The binder covers a stretch of β-strands and adjoining loops on a bacterial lipocalin-like domain-containing protein, a surface where nonpolar side chains lie among polar and acidic ones. Nothing here is measured: all structures and effects on binding are model predictions.

Target sequence: MKKKMLAATLLMGLLAACGGNSASIVGSWVEPVPGLEGQVQGIKMEEGGVASSVNMATLVYESWKQEGTKLILTGKSIGNGQTIEFVDTMDIKRLTADSLVLDNQGMEIRYAKQK

Starting nanobody (VHH): EVQLVESGGGLVQPGGSLRLSCVGSGRVFAGQIVGWYRQAPGQEPEFLARIFYRGRKDYADSVKGRFTISRDLAKSTVYLQMDYLKPEDTAVYYCNAEDYFGEDEAWGQGTQVTVSS

Structure prediction before any mutation:
């Protein structure tokens, strides 16, 4: 039943067995800022669903939720006197210990985990 | 220095479509947010849409469902596709680019859109 599926536990992915098949999305995920050498930007995702932005003043993440292969991000877009609240759903194309690739409506965004 | 040039404005009948282009020089769209605004005579500028370099798009409620912003990074061009145009869409349309730090900002010269029967 349901317990049997939980006992099979993603084949040991969730919490414990890191030989497990899943990586956590928790962490700071960054990409280079094009045209600005040495600068990065991105998303920090914390346990419990809190999100925040790395090195961005105009796109401010506030919360995250992972549902299967979907990442749901909420936050505010701020600029030119306009604040717009958003809820974005992205496809998780790749998630490893060091790499997060998201698909935003056909555009891939490749992040590395910041240490 | 960032330079922006709008094009694609013109006269169109109600219900028609236009596609505006905003072409940037140099490295204008790397790490920047590009937006479209419009201003009719005697009115305050109105935000319409913006696109972040990684593809996030924002729209004002007044144009959702009718206007679509898009980008071709290889051509350093941002587009505004405008469908189902109405006389109240008549205005000068401007593109704008600003960095993610909210500091540097560039504006184009504007392109006139006139929707008239």
């Amino acid at each position: 039943m349901k317990k049997k599926m939980l006992a099979a536990t993603l084949l040991m992915g969730l919490l414990a067995a890191c030989g497990g098949n899943s990586a956590s999305i928790v962490g700071s995920w960054v990409e280079p800022v094009p045209g600005l050498e040495g600068q990065v930007q991105g998303i920090k995702m914390e346990e419990g669903g809190v999100a925040s932005s790395v090195n961005m003043a105009t796109l401010v993440y506030e919360s995250w939720k992972q549902e299967g292969t979907k990442l749901i991000l909420t936050g505010k877009s701020i600029g030119n006197g306009q604040t717009i609240e958003f809820v974005d759903t992205m496809d998780i194309k790749r998630l490893t210990a060091d790499s997060l690739v998201l698909d935003n409506q056909g555009m891939e965004i490749r992040y590395a985990k910041q240490k | 220095e960032v330079q922006l040039v709008e094009s694609g404005g013109g006269l169109v009948q109600p219900g028609g479509s236009l596609r505006l282009s905003c072409v940037g020089s140099g490295r204008v769209f790397a790490g920047q947010i590009v937006g479209w605004y419009r201003q009719a005579p005697g009115q305050e500028p109105e935000f319409l849409a913006r696109i972040f370099y990684r593809g996030r798009k924002d729209y004002a409620d007044s144009v959702k469902g009718r206007f679509t912003i898009s980008r071709d990074l290889a051509k350093s061009t941002v587009y505004l596709q405008m469908d189902y145009l109405k006389p109240e869409d008549t205005a000068v349309y401007y593109c704008n680019a600003e960095d993610y730090f909210g500091e540097d900002e560039a504006w184009g010269q504007g392109t006139q859109v006139t929707v008239s029967s």

Numbering is sequential along each chain, and residues are the binder's unless marked as the target's. Each variant is built on and compared with the template, the best design so far.

## Variant 1

What A30I+F52G+Y100E does, basically, is reduce predicted binding. In the template, A30 rests on target P34, F52 on target T58 and L59, and Y100 on target Q41 and M56. The variant has no reliable pose, but removing two aromatic rings plausibly strips away useful packing.

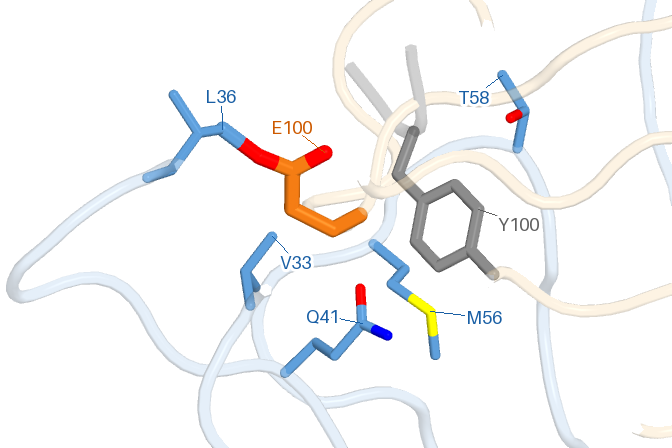
Y100E near target Q41, M56 and T58, with the old side chain gray, the new one orange and target residues blue. Dashes in these pictures mark polar contacts in a single prediction; the text goes by what most predictions agree on, which may be fewer bonds.

## Variant 2

Logged R50S+R54L+F101P. Predicted affinity: worsened. R50 in CDR2 hydrogen-bonds to target S77 and the backbone of target G79, R54 forms a salt bridge with target E31, and F101 lies against target L36 and N55. The replacements seem ill-equipped to reproduce these contacts, though their placement is uncertain.

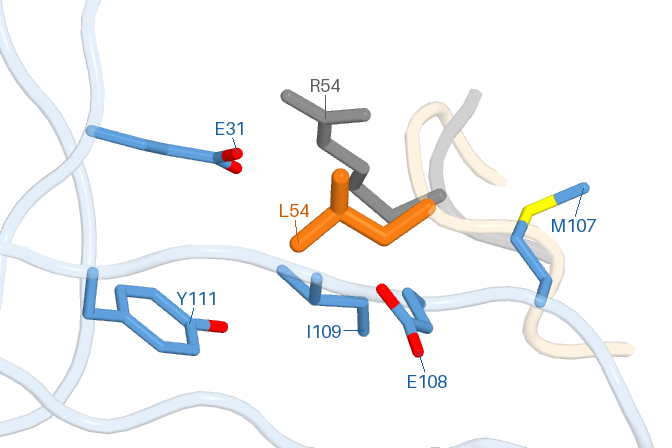
R54L laid onto the template's pose, near target E31, M107 and I109.

## Variant 3

Evaluated A30Y+G31R+R56I. This binder is predicted to bind more weakly than the template. R56 gives up its salt bridge to target D88, while two small CDR1 residues beside target P34 become bulky. Crowding is possible, but there is no dependable pose to confirm it.

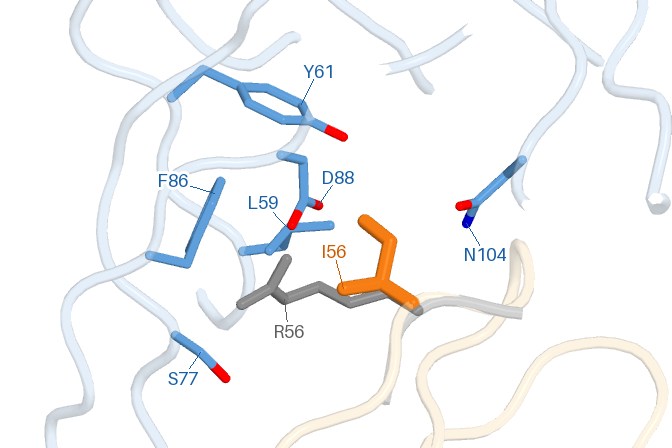
R56I laid onto the template's pose, near target L59, F86 and D88.

## Variant 4

The modelled effect of G31Y+R56I is to reduce binding. G31 only grazes target P34, while R56 contacts target F86 and D88. Again the pose is unresolved, and again isoleucine arrives alongside a large residue at 31, so their effects cannot be separated.

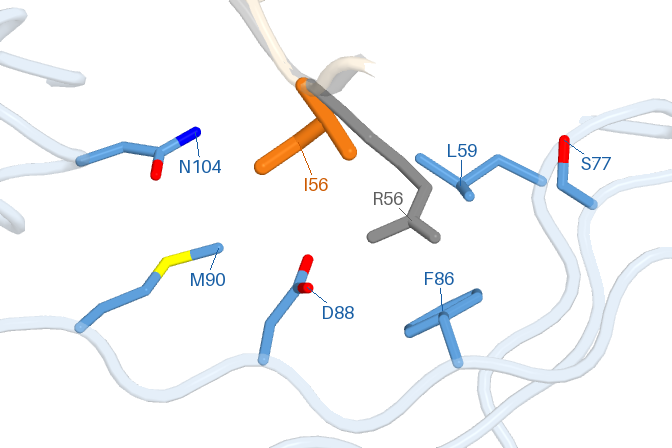
R56I laid onto the template's pose, near target F86, D88 and M90.

## Variant 5

Logged A30S+F52L+R54H. Predicted affinity: about maintained. H54 trades the salt bridge with target E31 for a hydrogen bond and stays against target I109. L52 keeps target L59 but loses target T58, S30 loosens from target P34, and Y53 gains target M56. Arginine at 54 appears dispensable, but the starting design remains the template.

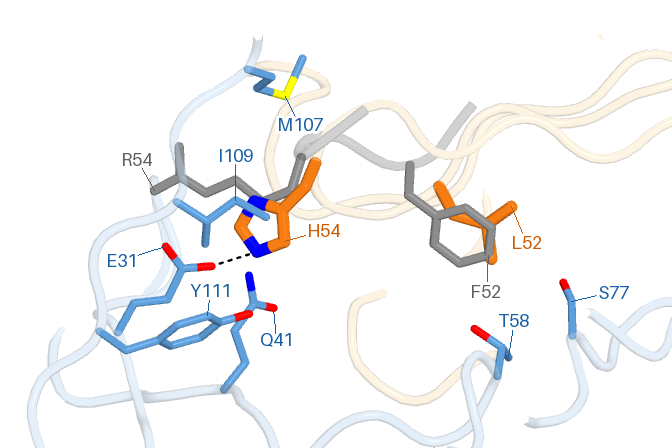
R54H+F52L near target E31, T58 and I109.

## Variant 6

Evaluated R50Y+E98I. This binder is expected to bind more weakly than the template. E98 in CDR3 makes only glancing contact with target T58, G79 and N80, whereas R50 holds a hydrogen-bond network that a tyrosine hydroxyl probably cannot replace. Without a trustworthy pose, either swap could be responsible.

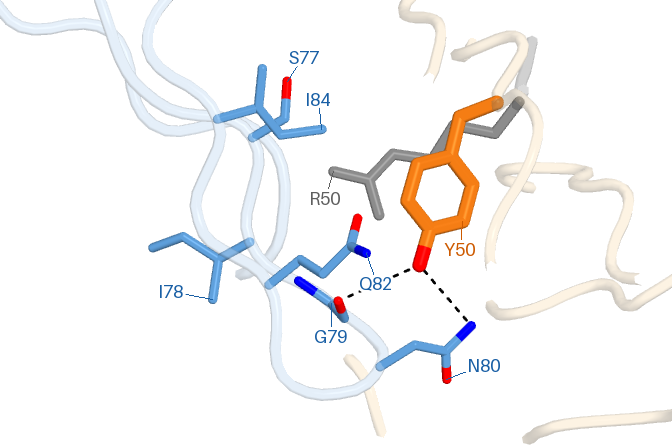
R50Y near target S77, G79 and N80.

## Variant 7

What R50L+E105L does is lower predicted binding. Leucine's side chain cannot donate R50's hydrogen bonds to target S77 and G79, and E105 only brushes target N80. The new contacts are uncertain, but every variant lacking R50 has fared worse, suggesting that this site needs a donor.

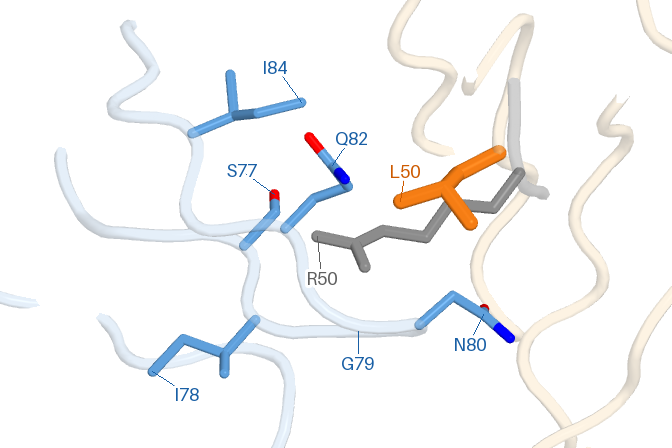
R50L near target S77, G79 and I84.

## Variant 8

Logged R54H+R56L. Predicted affinity: greatly improved. H54 hydrogen-bonds to target E31, keeps target I109 and adds a bond from its backbone to target N104. L56 loses the salt bridge but packs against target F86 and D88, and Y53 gains contact with target M107.

Compact side chains may fit these partly nonpolar strands better than long, flexible arginines. R54H brought no net gain in variant 5, which hints at L56 or the pairing without isolating either. The earlier losses with I56 could reflect its different branching or the accompanying CDR1 swaps. Both H54 and L56 enter the template.

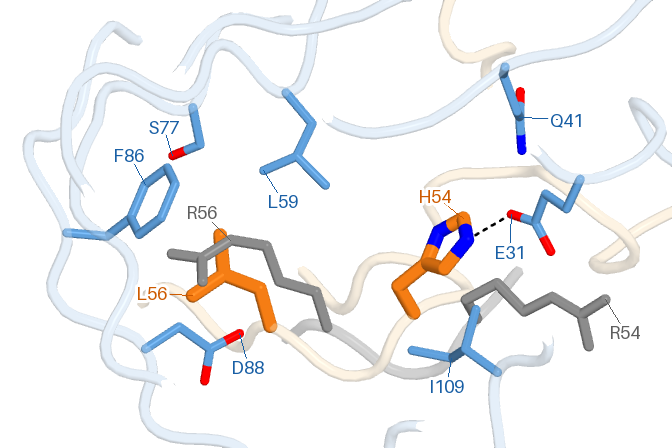
R54H+R56L near target E31, F86, D88 and I109.

## Variant 9

Evaluated F101Y+E105S. Computed binding is weaker than the template's. Y101 keeps target L36 and hydrogen-bonds to target Q39 but leaves target V33, while S105 has no lasting contact. Despite some new contacts at E98 and Y100, the backbone pairing of Y100 with target A57 and T58 disappears, which may outweigh the gains.

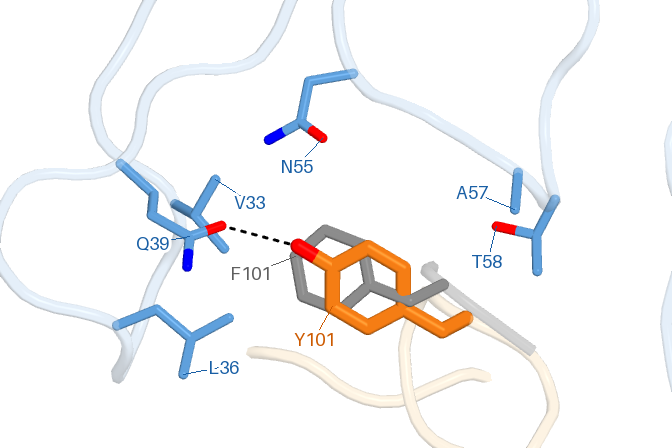
F101Y near target V33, L36 and Q39.

## Variant 10

In the model, I33P+D58L reduces binding. L58 exchanges aspartate's contacts with target S77 and I84 for packing against target F86. Positions 33 and 52 both lose target T58, and R50 loses its bonds to the target backbone, although Y53 and W107 gain packing. Proline may be disturbing the neighbouring structure.

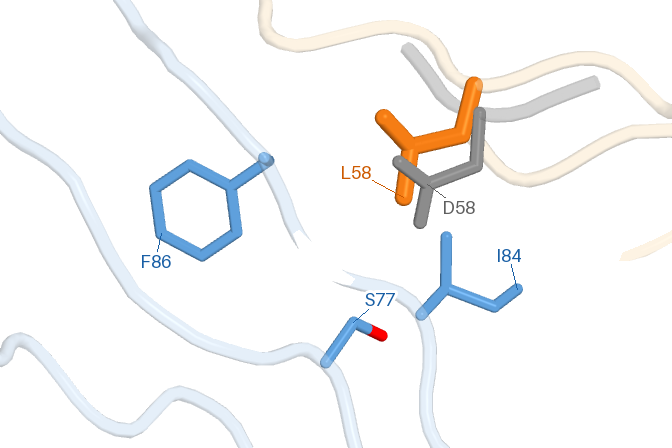
D58L near target S77, I84 and F86.

## Variant 11

Logged E98Q+F101V. Predicted affinity: worsened. Q98 loses the hydrogen bond that E98 makes to target N80 in this template. V101 still meets target V33 and L36, and Y100 gains target Q41. The lost bond or valine's smaller surface could explain the decline.

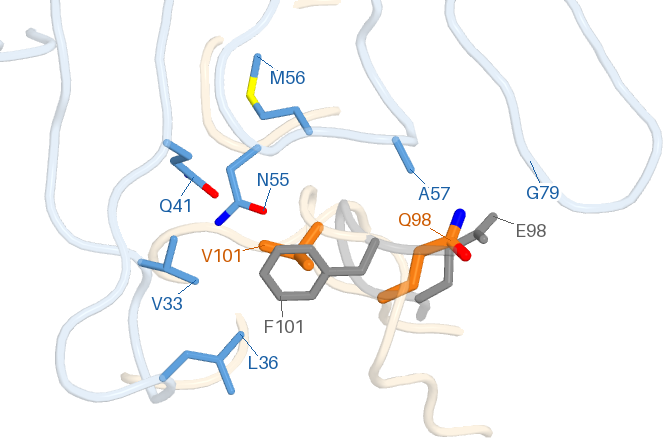
E98Q+F101V near target V33, L36 and G79.

## Variant 12

Evaluated Y53N+E98G. This binder is predicted to bind far more weakly than the template. The swaps remove the ring lying against target M107 and the carboxylate bonded to target N80, and no clear pose emerges. Asparagine is probably a poor partner for methionine, and glycine may also loosen CDR3.

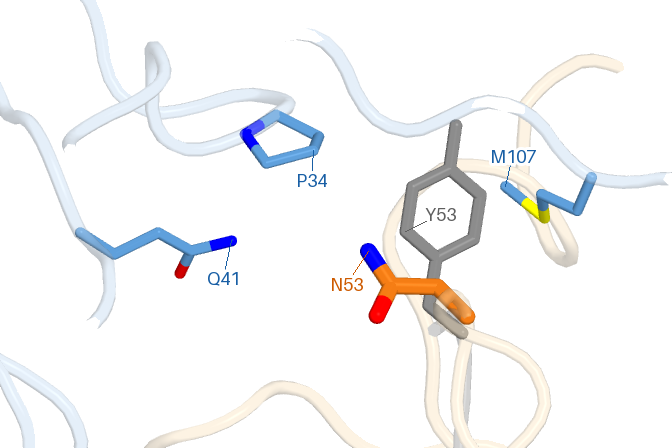
Y53N near target P34, Q41 and M107.

## Variant 13

What D58L+E98N+D99S does, basically, is boost predicted binding. L58 gives up the hydrogen bond to target S77 but covers both target I84 and F86, a nonpolar pair suited to leucine. S99 gains a backbone hydrogen bond to target T58, which D99 only skimmed. N98 loses the bond to target N80, and I33 and F52 lose target T58.

Unlike in variant 10, leucine keeps target I84 and R50 keeps its bonds, which may explain the different outcome. All three swaps enter the template.

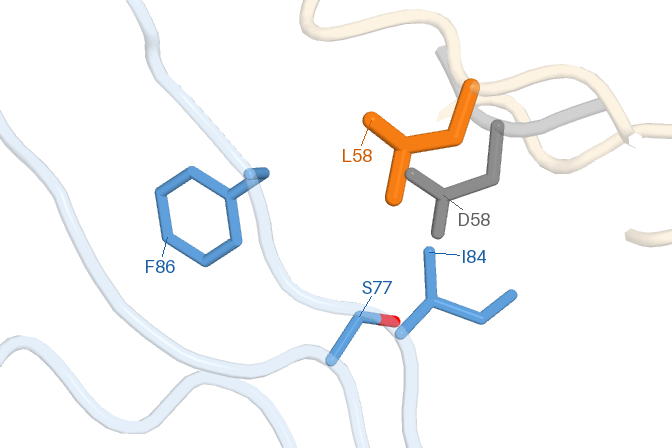
D58L beside target S77, I84 and F86.

## Variant 14

Logged L56Y+E105D. Predicted affinity: much worsened. L56 fits against target F86 and D88, while E105 makes only slight contact with target N80. Tyrosine may be too large for the site, but with no reliable pose, a cost from the shorter acid cannot be excluded.

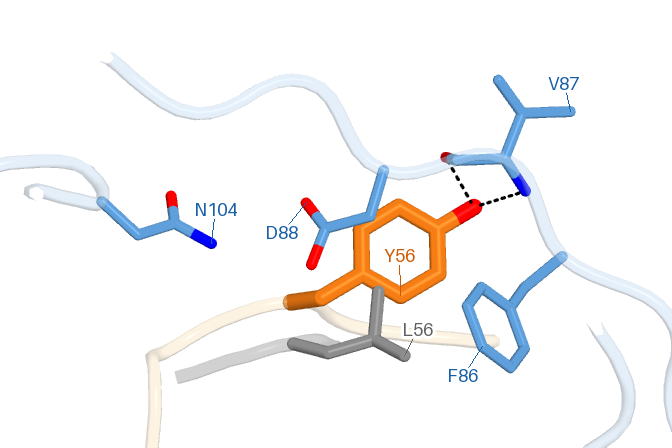
L56Y near target F86, D88 and N104.

## Variant 15

Evaluated I33A+F101I. This binder is expected to bind about as strongly as the template. I33 hardly reaches target T58 by now, so alanine has little contact to lose. I101 keeps target V33 and N55 but drops target L36. R50 loses its bond to target G79, and H54 its packing against target E31. Neither swap is kept.

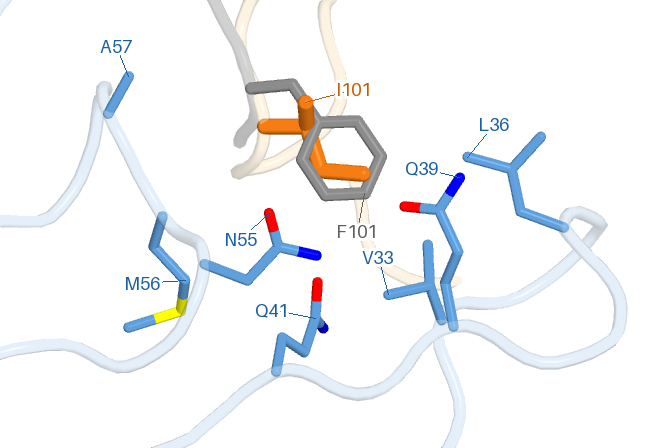
F101I near target V33, L36 and N55.

## Variant 16

The computed effect of G31T+Y53W is to reduce binding sharply. G31 sits at the edge of target P34, and Y53 lies against target M107. The variant cannot be placed with confidence. Both swaps add bulk, so space may be limiting, or the loop may need glycine's backbone freedom.

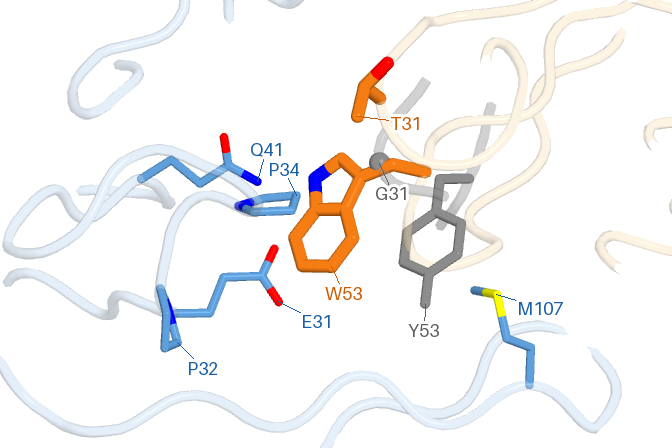
G31T+Y53W near target P34, Q41 and M107.

## Variant 17

Logged N98E+F101I. Predicted affinity: improved. N98 only brushed target G79 and N80, whereas the longer, restored glutamate packs against target T58. I101 again holds target V33 and N55 without target L36. Y100 gains target Q41, and H54 loses packing against target E31. Since F101I gave no net gain alongside I33A, the benefit may come from E98 or the combination. Both swaps enter the template.

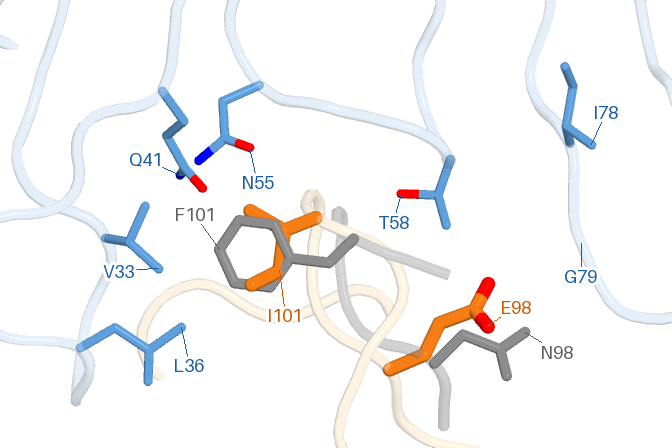
N98E+F101I near target V33, N55, T58 and G79.

## Variant 18

Evaluated L58D+I101F. Modelled binding is far weaker than the template's. D58 recovers its hydrogen bond to target S77 but loses target F86, and F101 shifts from target V33 to target L36. I33 and F52 regain target T58, but S99 and E105 lose their hydrogen bonds and Y100 leaves target Q41. Covering the nonpolar patch seems worth more than the recovered bond.

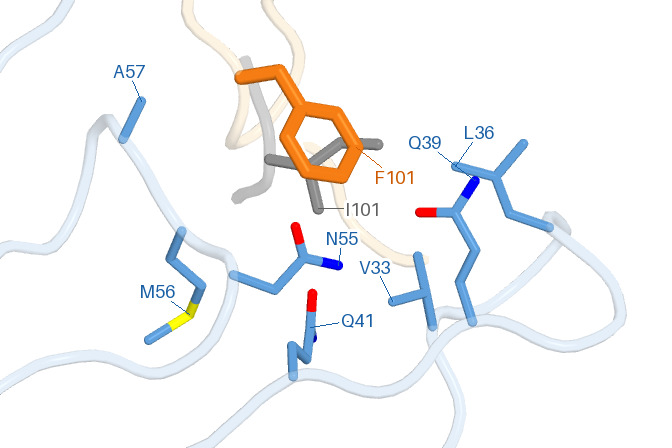
I101F near target V33, L36 and N55.

## Variant 19

What I101F+E105D does is reduce predicted binding. F101 adds target L36 to isoleucine's contacts, yet Y100 again loses target Q41, and the shorter D105 fails to keep E105's hydrogen bond to target N80. The drop is smaller than in variant 18, which shares I101F, suggesting that L58D contributed there. The template stands.

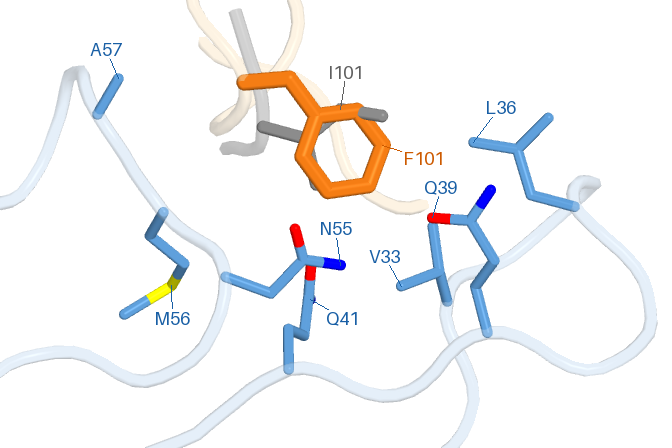
I101F near target V33, L36 and Q41.

## The resulting design

The best design is variant 17, which carries R54H+R56L+D58L+D99S+F101I and is predicted to bind far better than the start.

Final sequence: EVQLVESGGGLVQPGGSLRLSCVGSGRVFAGQIVGWYRQAPGQEPEFLARIFYHGLKLYADSVKGRFTISRDLAKSTVYLQMDYLKPEDTAVYYCNAESYIGEDEAWGQGTQVTVSS

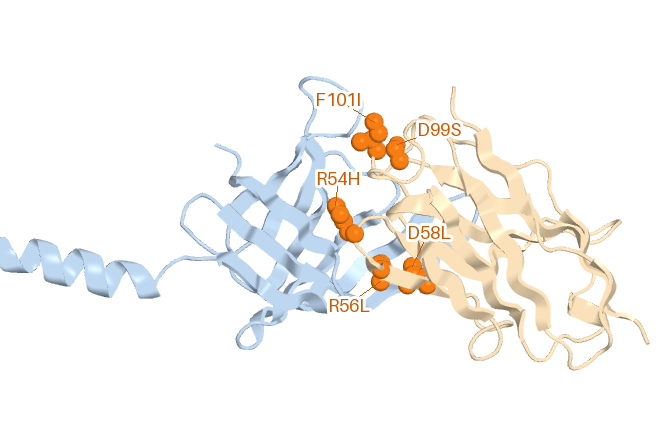
The whole final complex, with the target pale blue, the binder pale orange and side chains that differ from the start as orange spheres.

## What this target wants

Swaps always came in groups, so preferences at single positions are inferences. In CDR2, the predictions favor leucines at 56 and 58 over the target's I84, F86 and D88, tyrosine at 53 against target M107, and histidine at 54 by target E31 and I109. They also favor keeping R50 as a hydrogen-bond donor to target S77 and G79, with a nonpolar residue at 52 against target L59.

In CDR3, they favor E98 against target T58, backbone bonds from S99 and Y100 to the target's A57–T58 segment, and a nonpolar residue at 101, where isoleucine does at least as well as phenylalanine. E105 joins Y37 and N96 in hydrogen-bonding to target N80, while framework F47 covers target Q82 and I84.

The predictions disfavor variants that replace R50 or Y53, enlarge G31, put proline at 33 or tyrosine at 56, return aspartate to 58, or shorten E105. A salt bridge need not be preserved for its own sake here: compact packing on the strands, with the hydrogen bonds to the target backbone intact, appears to matter more.